A nanobody on a GFA family protein: binder replacements and their predicted effects

The surface that this binder covers is a mix of greasy loop residues, exposed aromatic rings and a few charged groups. It belongs to a GFA family protein from Xanthomonadaceae; the sequence shown may be a single domain of it. The binder is a nanobody, a single antibody domain that makes contact mainly through three loops, CDR1, CDR2 and CDR3. All structures and outcomes described here are computed, not measured, and whether any of the designs really binds is unknown.

Target sequence: MQANPTAATPLVATCHCGGTRIEVAVPPPELTACNCSFCSKRGGLWTYYPRDQVVVHATLHRASYSSDRMQHVHYHCARCGCSTHSDLLCSWTEDGPDFSQPRVCVNARLFDGLDLSALPVVELDGRNEW

Starting nanobody: QVQLQESGGGLVQAGGSLRLSCAASGSDFDKLLFGWYRQAPGKQRELVAVIGKEYTRLADSVKGRFTISRDNAKNTVYLQMDSLRPEDTAVYYCNADSLSVRYGSYWGQGTQVTVSS

Predicted structure:
Amino acid sequence: MQANPTAATPLVATCHCGGTRIEVAVPPPELTACNCSFCSKRGGLWTYYPRDQVVVHATLHRASYSSDRMQHVHYHCARCGCSTHSDLLCSWTEDGPDFSQPRVCVNARLFDGLDLSALPVVELDGRNEW
Amino acid sequence: QVQLQESGGGLVQAGGSLRLSCAASGSDFDKLLFGWYRQAPGKQRELVAVIGKEYTRLADSVKGRFTISRDNAKNTVYLQMDSLRPEDTAVYYCNADSLSVRYGSYWGQGTQVTVSS
Repeated sequence: MQANPTAATPLVATCHCGGTRIEVAVPPPELTACNCSFCSKRGGLWTYYPRDQVVVHATLHRASYSSDRMQHVHYHCARCGCSTHSDLLCSWTEDGPDFSQPRVCVNARLFDGLDLSALPVVELDGRNEW
Repeated sequence: QVQLQESGGGLVQAGGSLRLSCAASGSDFDKLLFGWYRQAPGKQRELVAVIGKEYTRLADSVKGRFTISRDNAKNTVYLQMDSLRPEDTAVYYCNADSLSVRYGSYWGQGTQVTVSS
């Protein structure tokens, strides 16, 4: 990977024990808070990237969960419990899911050095929207 | 909404150079993640380069030969392609992504690059 000499360092997310390390190409412009049953119980603040803009460097203790309906794969660290990232089969549009544009979402609470209070939060009503 | 228009493709001999341009309209240019992708016949579309406000990344297959840059005053992203090889032959697509939970990815129509041996 060739970096521009004046470019900022990529943003890195780590779980508490360090067993998961994720790099994203740019800082996220916003955070998403989803109220669906699953997201409410995990407490994450989500950021969304095209799949090829996320590099997962370390997954020493990675465990996964997938519901039967959507087959998205949600990861967490089995050692320290952090919800880390998910492989999503689609992006969401006003007209519903677009399966031609898969995403990776990353729990922004894990980003080292990111000031979450400086970012807008988009509220997603997952409980009532599918 | 964002509209993207690629230009600068064409036929070039191996070892030659081309510069692709992607002009963007209708959005906050500074907030978008721009990328160049390419797709050769019968192959999957692959990432070539990405540029954000302060970050760039090139695919390993093009490091040292391609450079990505942006001109914020003209809302344009460039891909400088040097030392071109026949395997670089593809349709090159510009992509912009808003990095939003809602759908935010926009694509140009593509520009053909053909590298002859």

Residues are numbered sequentially along each chain, not by an antibody scheme. In the starting model, CDR1 and CDR2 of the binder lie over target residues A8, P10, A25, V26 and Q53, a largely nonpolar patch with a polar edge. CDR3 reaches across P29, E30, T32, Y48, Y49 and P50 towards W92, Q101 and R103, where aromatic and charged groups sit close together. Binder framework residues Y37 and L47 meet target D52. Each trial below is compared with the reference, meaning the best design so far, which at first is the starting nanobody.

Trial 1. The replacement is S100N, in CDR3 of the binder. Predicted binding is reduced, and the reference keeps S100. In the reference, S100 hydrogen-bonds to target E30; with N100, the model does not settle on a reliable placement for the residue. Asparagine is also polar, so its larger size may be what fits poorly here.

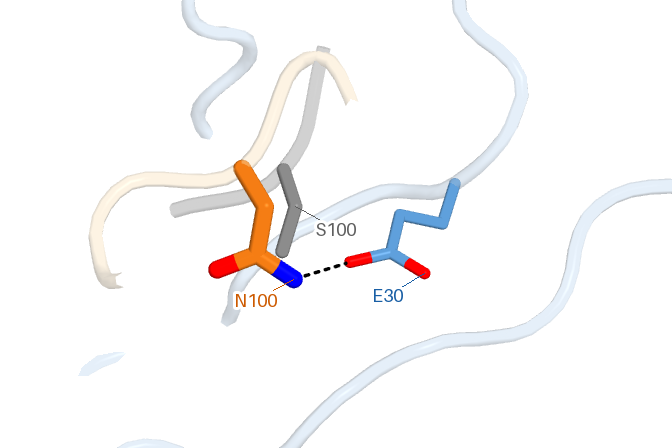
Close-up of S100N, with the old side chain in gray, the new one in orange and target residue E30 in blue. Each close-up shows one of several predicted models, with close polar atoms joined by dashes; the text goes by what most predictions agree on, which may be fewer bonds.

Trial 2. Two neighbouring CDR2 residues change together, E54I and Y55W. The pair is predicted to be severely damaging and is not carried forward. Before the change, E54 pairs with target A8 backbone to backbone, while Y55 lies against P10, A25 and V26. Neither new residue is placed with confidence. Tryptophan is bulkier than tyrosine and may not fit the same space, but the trial cannot separate its effect from that of E54I.

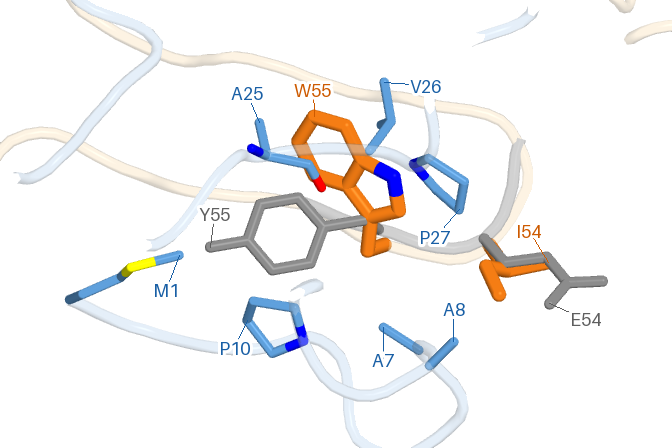
Close-up of E54I and Y55W, laid onto the earlier design's pose, with target residues including A8, P10, A25 and V26.

Trial 3. This trial combines S100M and R102V, both in CDR3. Predicted affinity falls, and the reference is unchanged. S100 again gives up its hydrogen bond to E30, and R102 has only a slight contact with target W92 to lose. The positions of M100 and V102 are both uncertain. Each replacement puts a hydrophobic side chain where a polar or charged one stood, which may suit this mixed surface less well; the two effects are not separated.

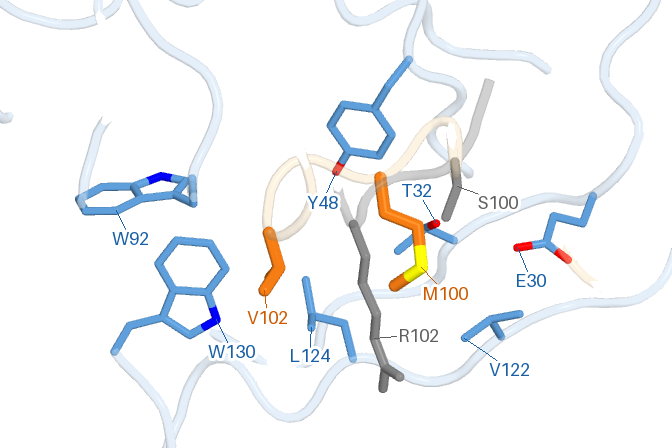
Close-up of S100M and R102V, with target residues including E30, Y48, W92 and L124.

Trial 4. S100T and Y103I are made together in CDR3. The combination is predicted to be damaging, so both original residues stay. S100 bonds to E30, and Y103 forms a backbone-to-backbone hydrogen bond with W92; neither T100 nor I103 has a dependable modelled position. Threonine keeps a hydroxyl group, so the loss of polarity cannot be the whole story at position 100. Its added bulk may matter, as may the missing aromatic ring at 103.

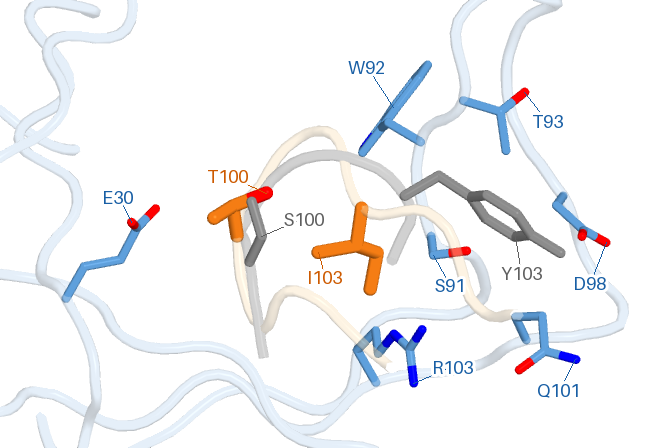
Close-up of S100T and Y103I, with target residues including E30, W92, Q101 and R103.

Trial 5. The single replacement is L33Q, in CDR1. Predicted binding is greatly improved, and Q33 enters the reference. L33 had rested on V26 and Q53, whereas Q33 only grazes V26, so the gain does not come from more contact at this position. Instead, the whole pose shifts: Y55 now meets A8, T56 forms a backbone-to-backbone hydrogen bond with A8, and R57 reaches P10. In exchange, Y37 loses its hydrogen bond to D52 and V50 loses its contact with Q53. The better seating of CDR2 may explain the improvement, though the contacts do not fully account for its size.

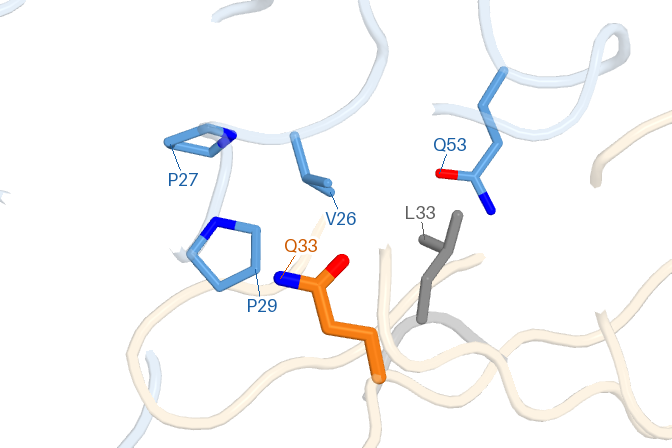
Close-up of L33Q, with target residues V26, P27, P29 and Q53.

Trial 6. S105N alters the far end of CDR3. Predicted binding is essentially unchanged, and the reference keeps S105. The backbone of S105 hydrogen-bonds to target Q101; N105 instead lies against Q101, and a backbone hydrogen bond from Y103 to R103 disappears. Serine and asparagine are both small and polar, which may be why the exchange makes so little difference.

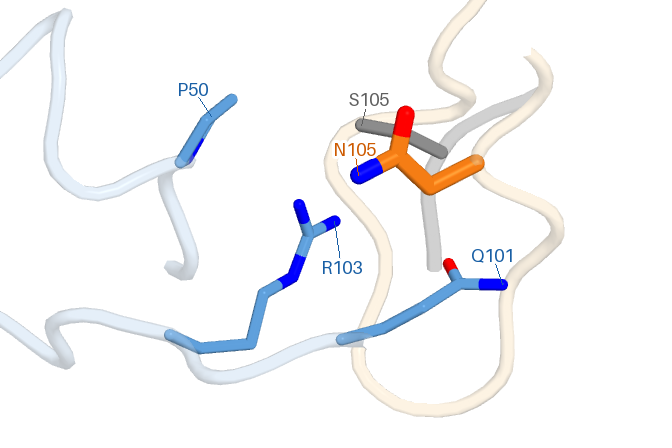
Close-up of S105N, with target residues P50, Q101 and R103.

Trial 7. Y55K in CDR2 is paired with Y103F in CDR3. Predicted affinity falls steeply, and neither replacement is kept. In the reference, Y55 covers A8 and P27, while Y103 bonds through its backbone to W92 and R103. The model is unsure where either new side chain goes. Lysine places a positive charge against a nonpolar patch, a plausible source of the loss, although the part played by Y103F remains unknown.

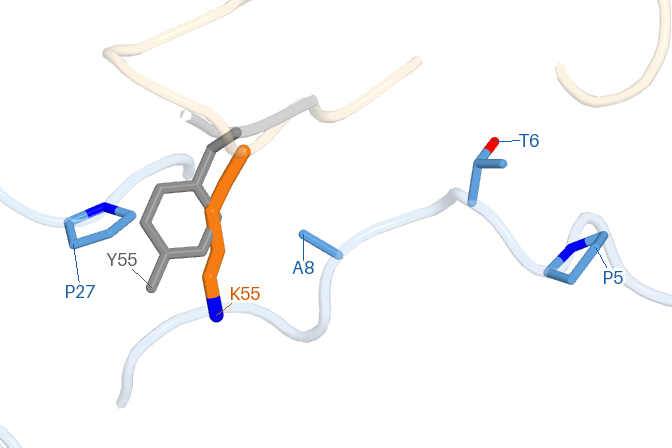
Close-up of Y55K, with target residues P5, T6, A8 and P27.

Trial 8. Q33L, which undoes the change now in the reference, is combined with V101E in CDR3. The pair is predicted to be highly damaging, and the reference stands. Q33 merely grazes V26 and V101 rests on Y48; the replacements at both positions lack a trustworthy placement. Restoring leucine at 33 would be expected to cost affinity by itself, given trial 5. A negative charge beside the ring of Y48 may add to that cost, but its share is not isolated.

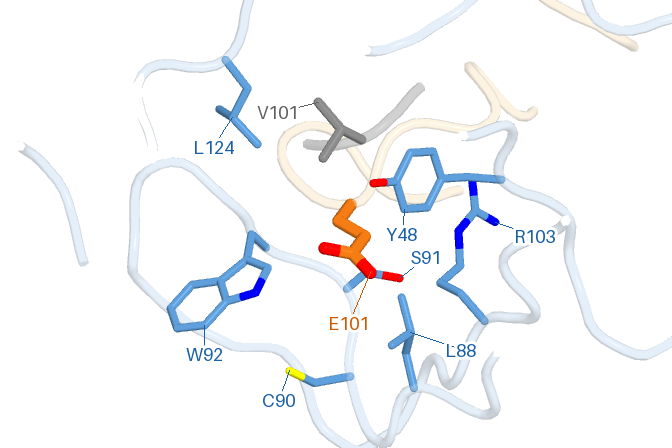
Close-up of V101E, laid onto the earlier design's pose, with target residues including Y48, W92, R103 and L124.

Trial 9. Here Y55L in CDR2 is joined by R102Y in CDR3. Predicted binding is reduced, and both are set aside. L55 still touches P27 but no longer A8, and nearby T56 and R57 lose their contacts with A8 and P10. At the other site, R102 forms a salt bridge with target E129; Y102 replaces it with a hydrogen bond to E129 and contact with L124. The smaller, non-aromatic leucine may hold CDR2 less firmly, though the loss of the salt bridge could also contribute.

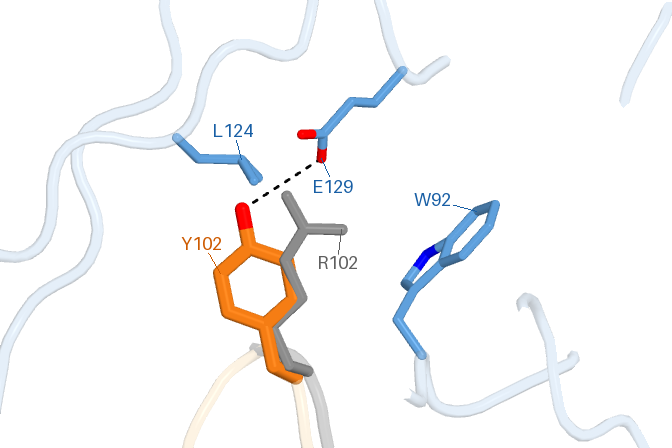
Close-up of R102Y, with target residues W92, L124 and E129.

Trial 10. G52F and R57N are both in CDR2. Together they are predicted to be advantageous, and both join the reference. G52 hardly reaches the target, whereas F52 covers V26 and P29. R57 gives up a salt bridge with E23 and its contact with P10; the side chain of N57 hydrogen-bonds to the backbone of A25. Elsewhere, S100 regains its bond to E30, while Y55 loses A8. The new aromatic surface on nonpolar V26 and P29 may outweigh the lost charge pair, but the two replacements are not tested apart.

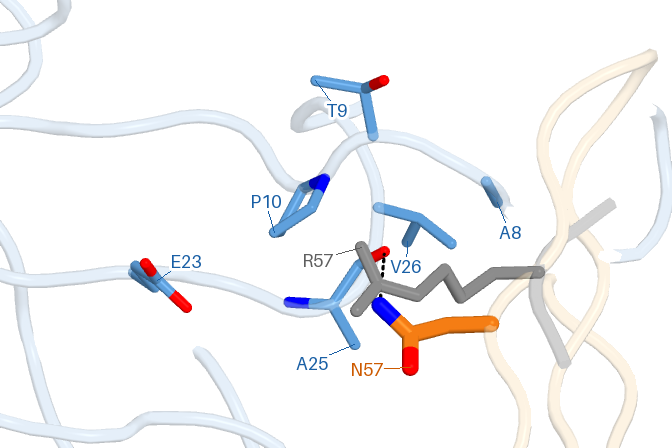
Close-up of R57N, with target residues including P10, E23, A25 and V26.

Trial 11. Y103M is a lone replacement in CDR3. It is predicted to be tolerated, with no clear change, and the reference keeps Y103. Tyrosine lies against S91, W92, T93, Q101 and R103 and pairs with the W92 backbone; methionine only brushes W92 and R103. So much lost contact would suggest a penalty, and the contacts do not explain why none appears.

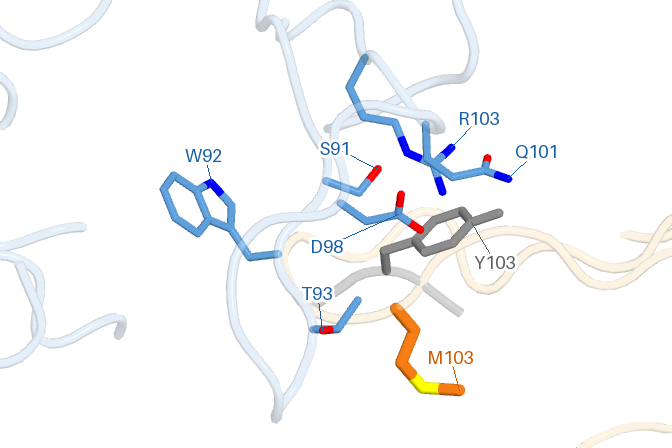
Close-up of Y103M, with target residues including S91, W92, Q101 and R103.

Trial 12. S98V changes another CDR3 residue. Predicted affinity falls, and S98 remains. Both serine and valine make only a faint contact with P29, so the direct contacts do not explain the result. Nearby, V101 loses T32 and Y103 loses its packing on R103, which hints at an indirect effect through the loop.

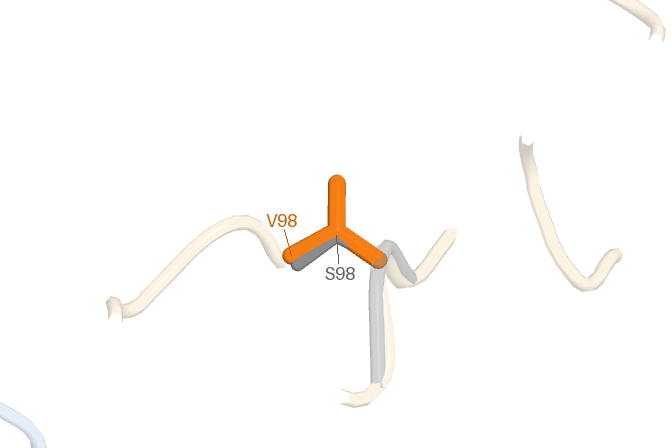
Close-up of S98V, where no target residue is near enough to be drawn.

Trial 13. K31D in CDR1 is tried with T56W in CDR2. Predicted binding stays about the same, and the reference is retained. K31 has only a faint contact with P29, and D31 has none that lasts. W56 adds packing on P5, A7 and A8, where T56 had little. The larger aromatic surface brings no visible benefit, though a small gain and a small loss could be cancelling out.

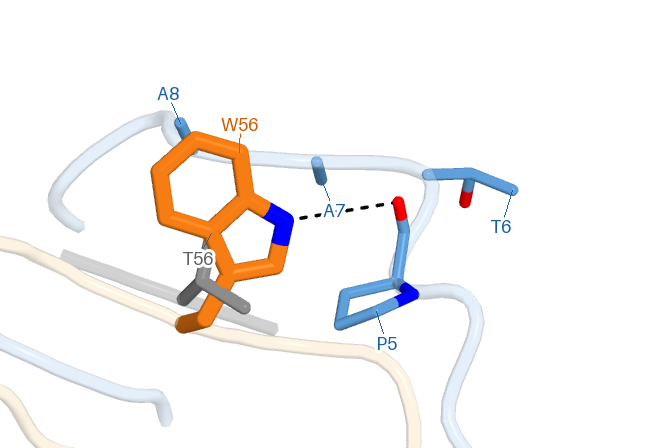
Close-up of T56W, with target residues P5, T6, A7 and A8.

Trial 14. N95Q and V101F are introduced together in CDR3. Predicted binding is improved, and both enter the reference. Q95 makes only light contact with P50 and Q53. V101 had rested on T32 and Y48; F101 leaves T32 but covers Y48, W92, L124 and W130. The bond from S100 to E30 is lost again, while V50 gains V26 and Q53. A phenylalanine ring suits this aromatic, greasy pocket and probably contributes, although N95Q is not tested separately.

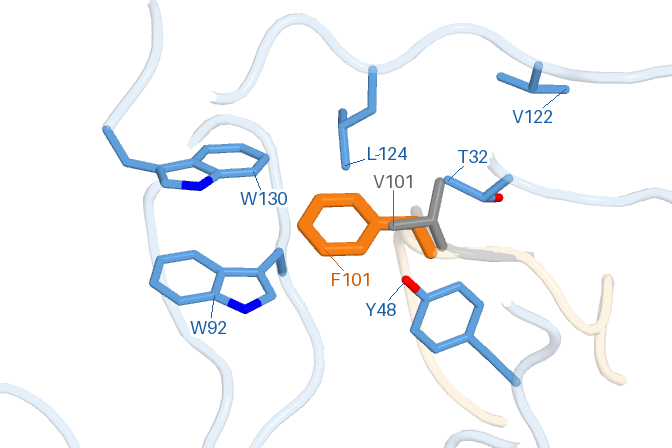
Close-up of V101F, with target residues including Y48, W92, L124 and W130.

Trial 15. V50S in CDR2 accompanies F101P in CDR3. The pair is predicted to be damaging, and V50 and F101 stay. V50 packs on A25, V26 and Q53, which S50 scarcely reaches. P101 keeps Y48 and L124 but loses W92 and W130. Both replacements shrink a hydrophobic side chain, which may leave nonpolar target surface uncovered; their shares cannot be told apart.

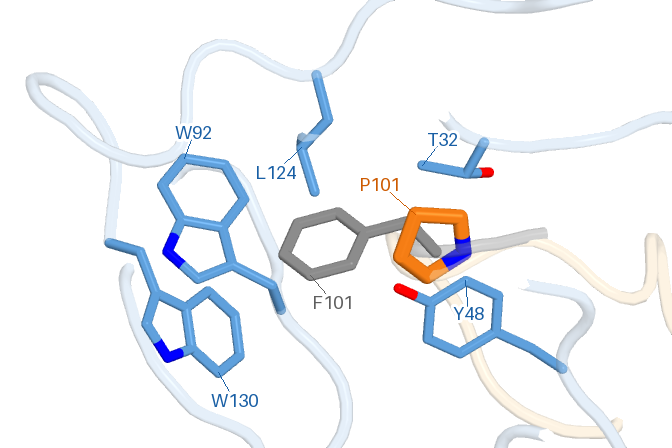
Close-up of F101P, with target residues including Y48, W92, L124 and W130.

The best design overall is therefore the reference set in trial 14, which carries L33Q, G52F, R57N, N95Q and V101F. Its predicted binding is far better than that of the starting nanobody, and its interface is modelled with confidence.

Final nanobody: QVQLQESGGGLVQAGGSLRLSCAASGSDFDKLQFGWYRQAPGKQRELVAVIFKEYTNLADSVKGRFTISRDNAKNTVYLQMDSLRPEDTAVYYCQADSLSFRYGSYWGQGTQVTVSS

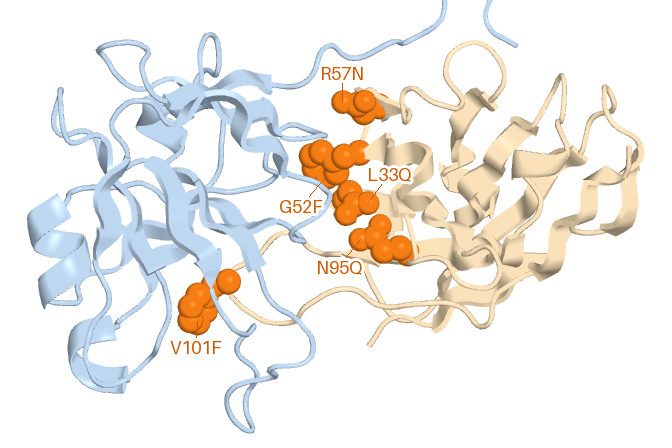
The whole final complex, with the target in pale blue, the binder in pale orange and the side chains that differ from the start as orange spheres.

What this target wants from a binder, as far as the predictions go, is nonpolar and aromatic cover in two places, with polar groups around them. The first place is the patch formed by A8, A25, V26, P27 and P29. There the predictions favor tyrosine at binder position 55, since tryptophan, lysine and leucine all appear in weaker designs, though always alongside another change. They also favor phenylalanine at 52 and valine at 50, with the same caution about paired changes. Asparagine at 57 adds a hydrogen bond to the A25 backbone. The second place is the pocket of Y48, W92, L124 and W130, where phenylalanine at 101 looks best; glutamate and proline there both come with losses, again in pairs.

Around these patches, glutamine at 33 is the clearest single gain, and in the final model it hydrogen-bonds to Q53. R102 forms a salt bridge with E129 and D97 one with R103, so keeping those charges is sensible, although D97 is never tested. Serine at 100 is worth keeping, as asparagine alone is predicted to weaken binding, and methionine and threonine do no better in pairs. Its bond to E30 is absent from the final interface, however, so that bond cannot be the whole reason. Positions 103 and 105 look more forgiving, since Y103M and S105N each change little. The things to avoid are charge against the nonpolar patches, shrinking the side chains that cover them, and assuming that more contact always means tighter predicted binding.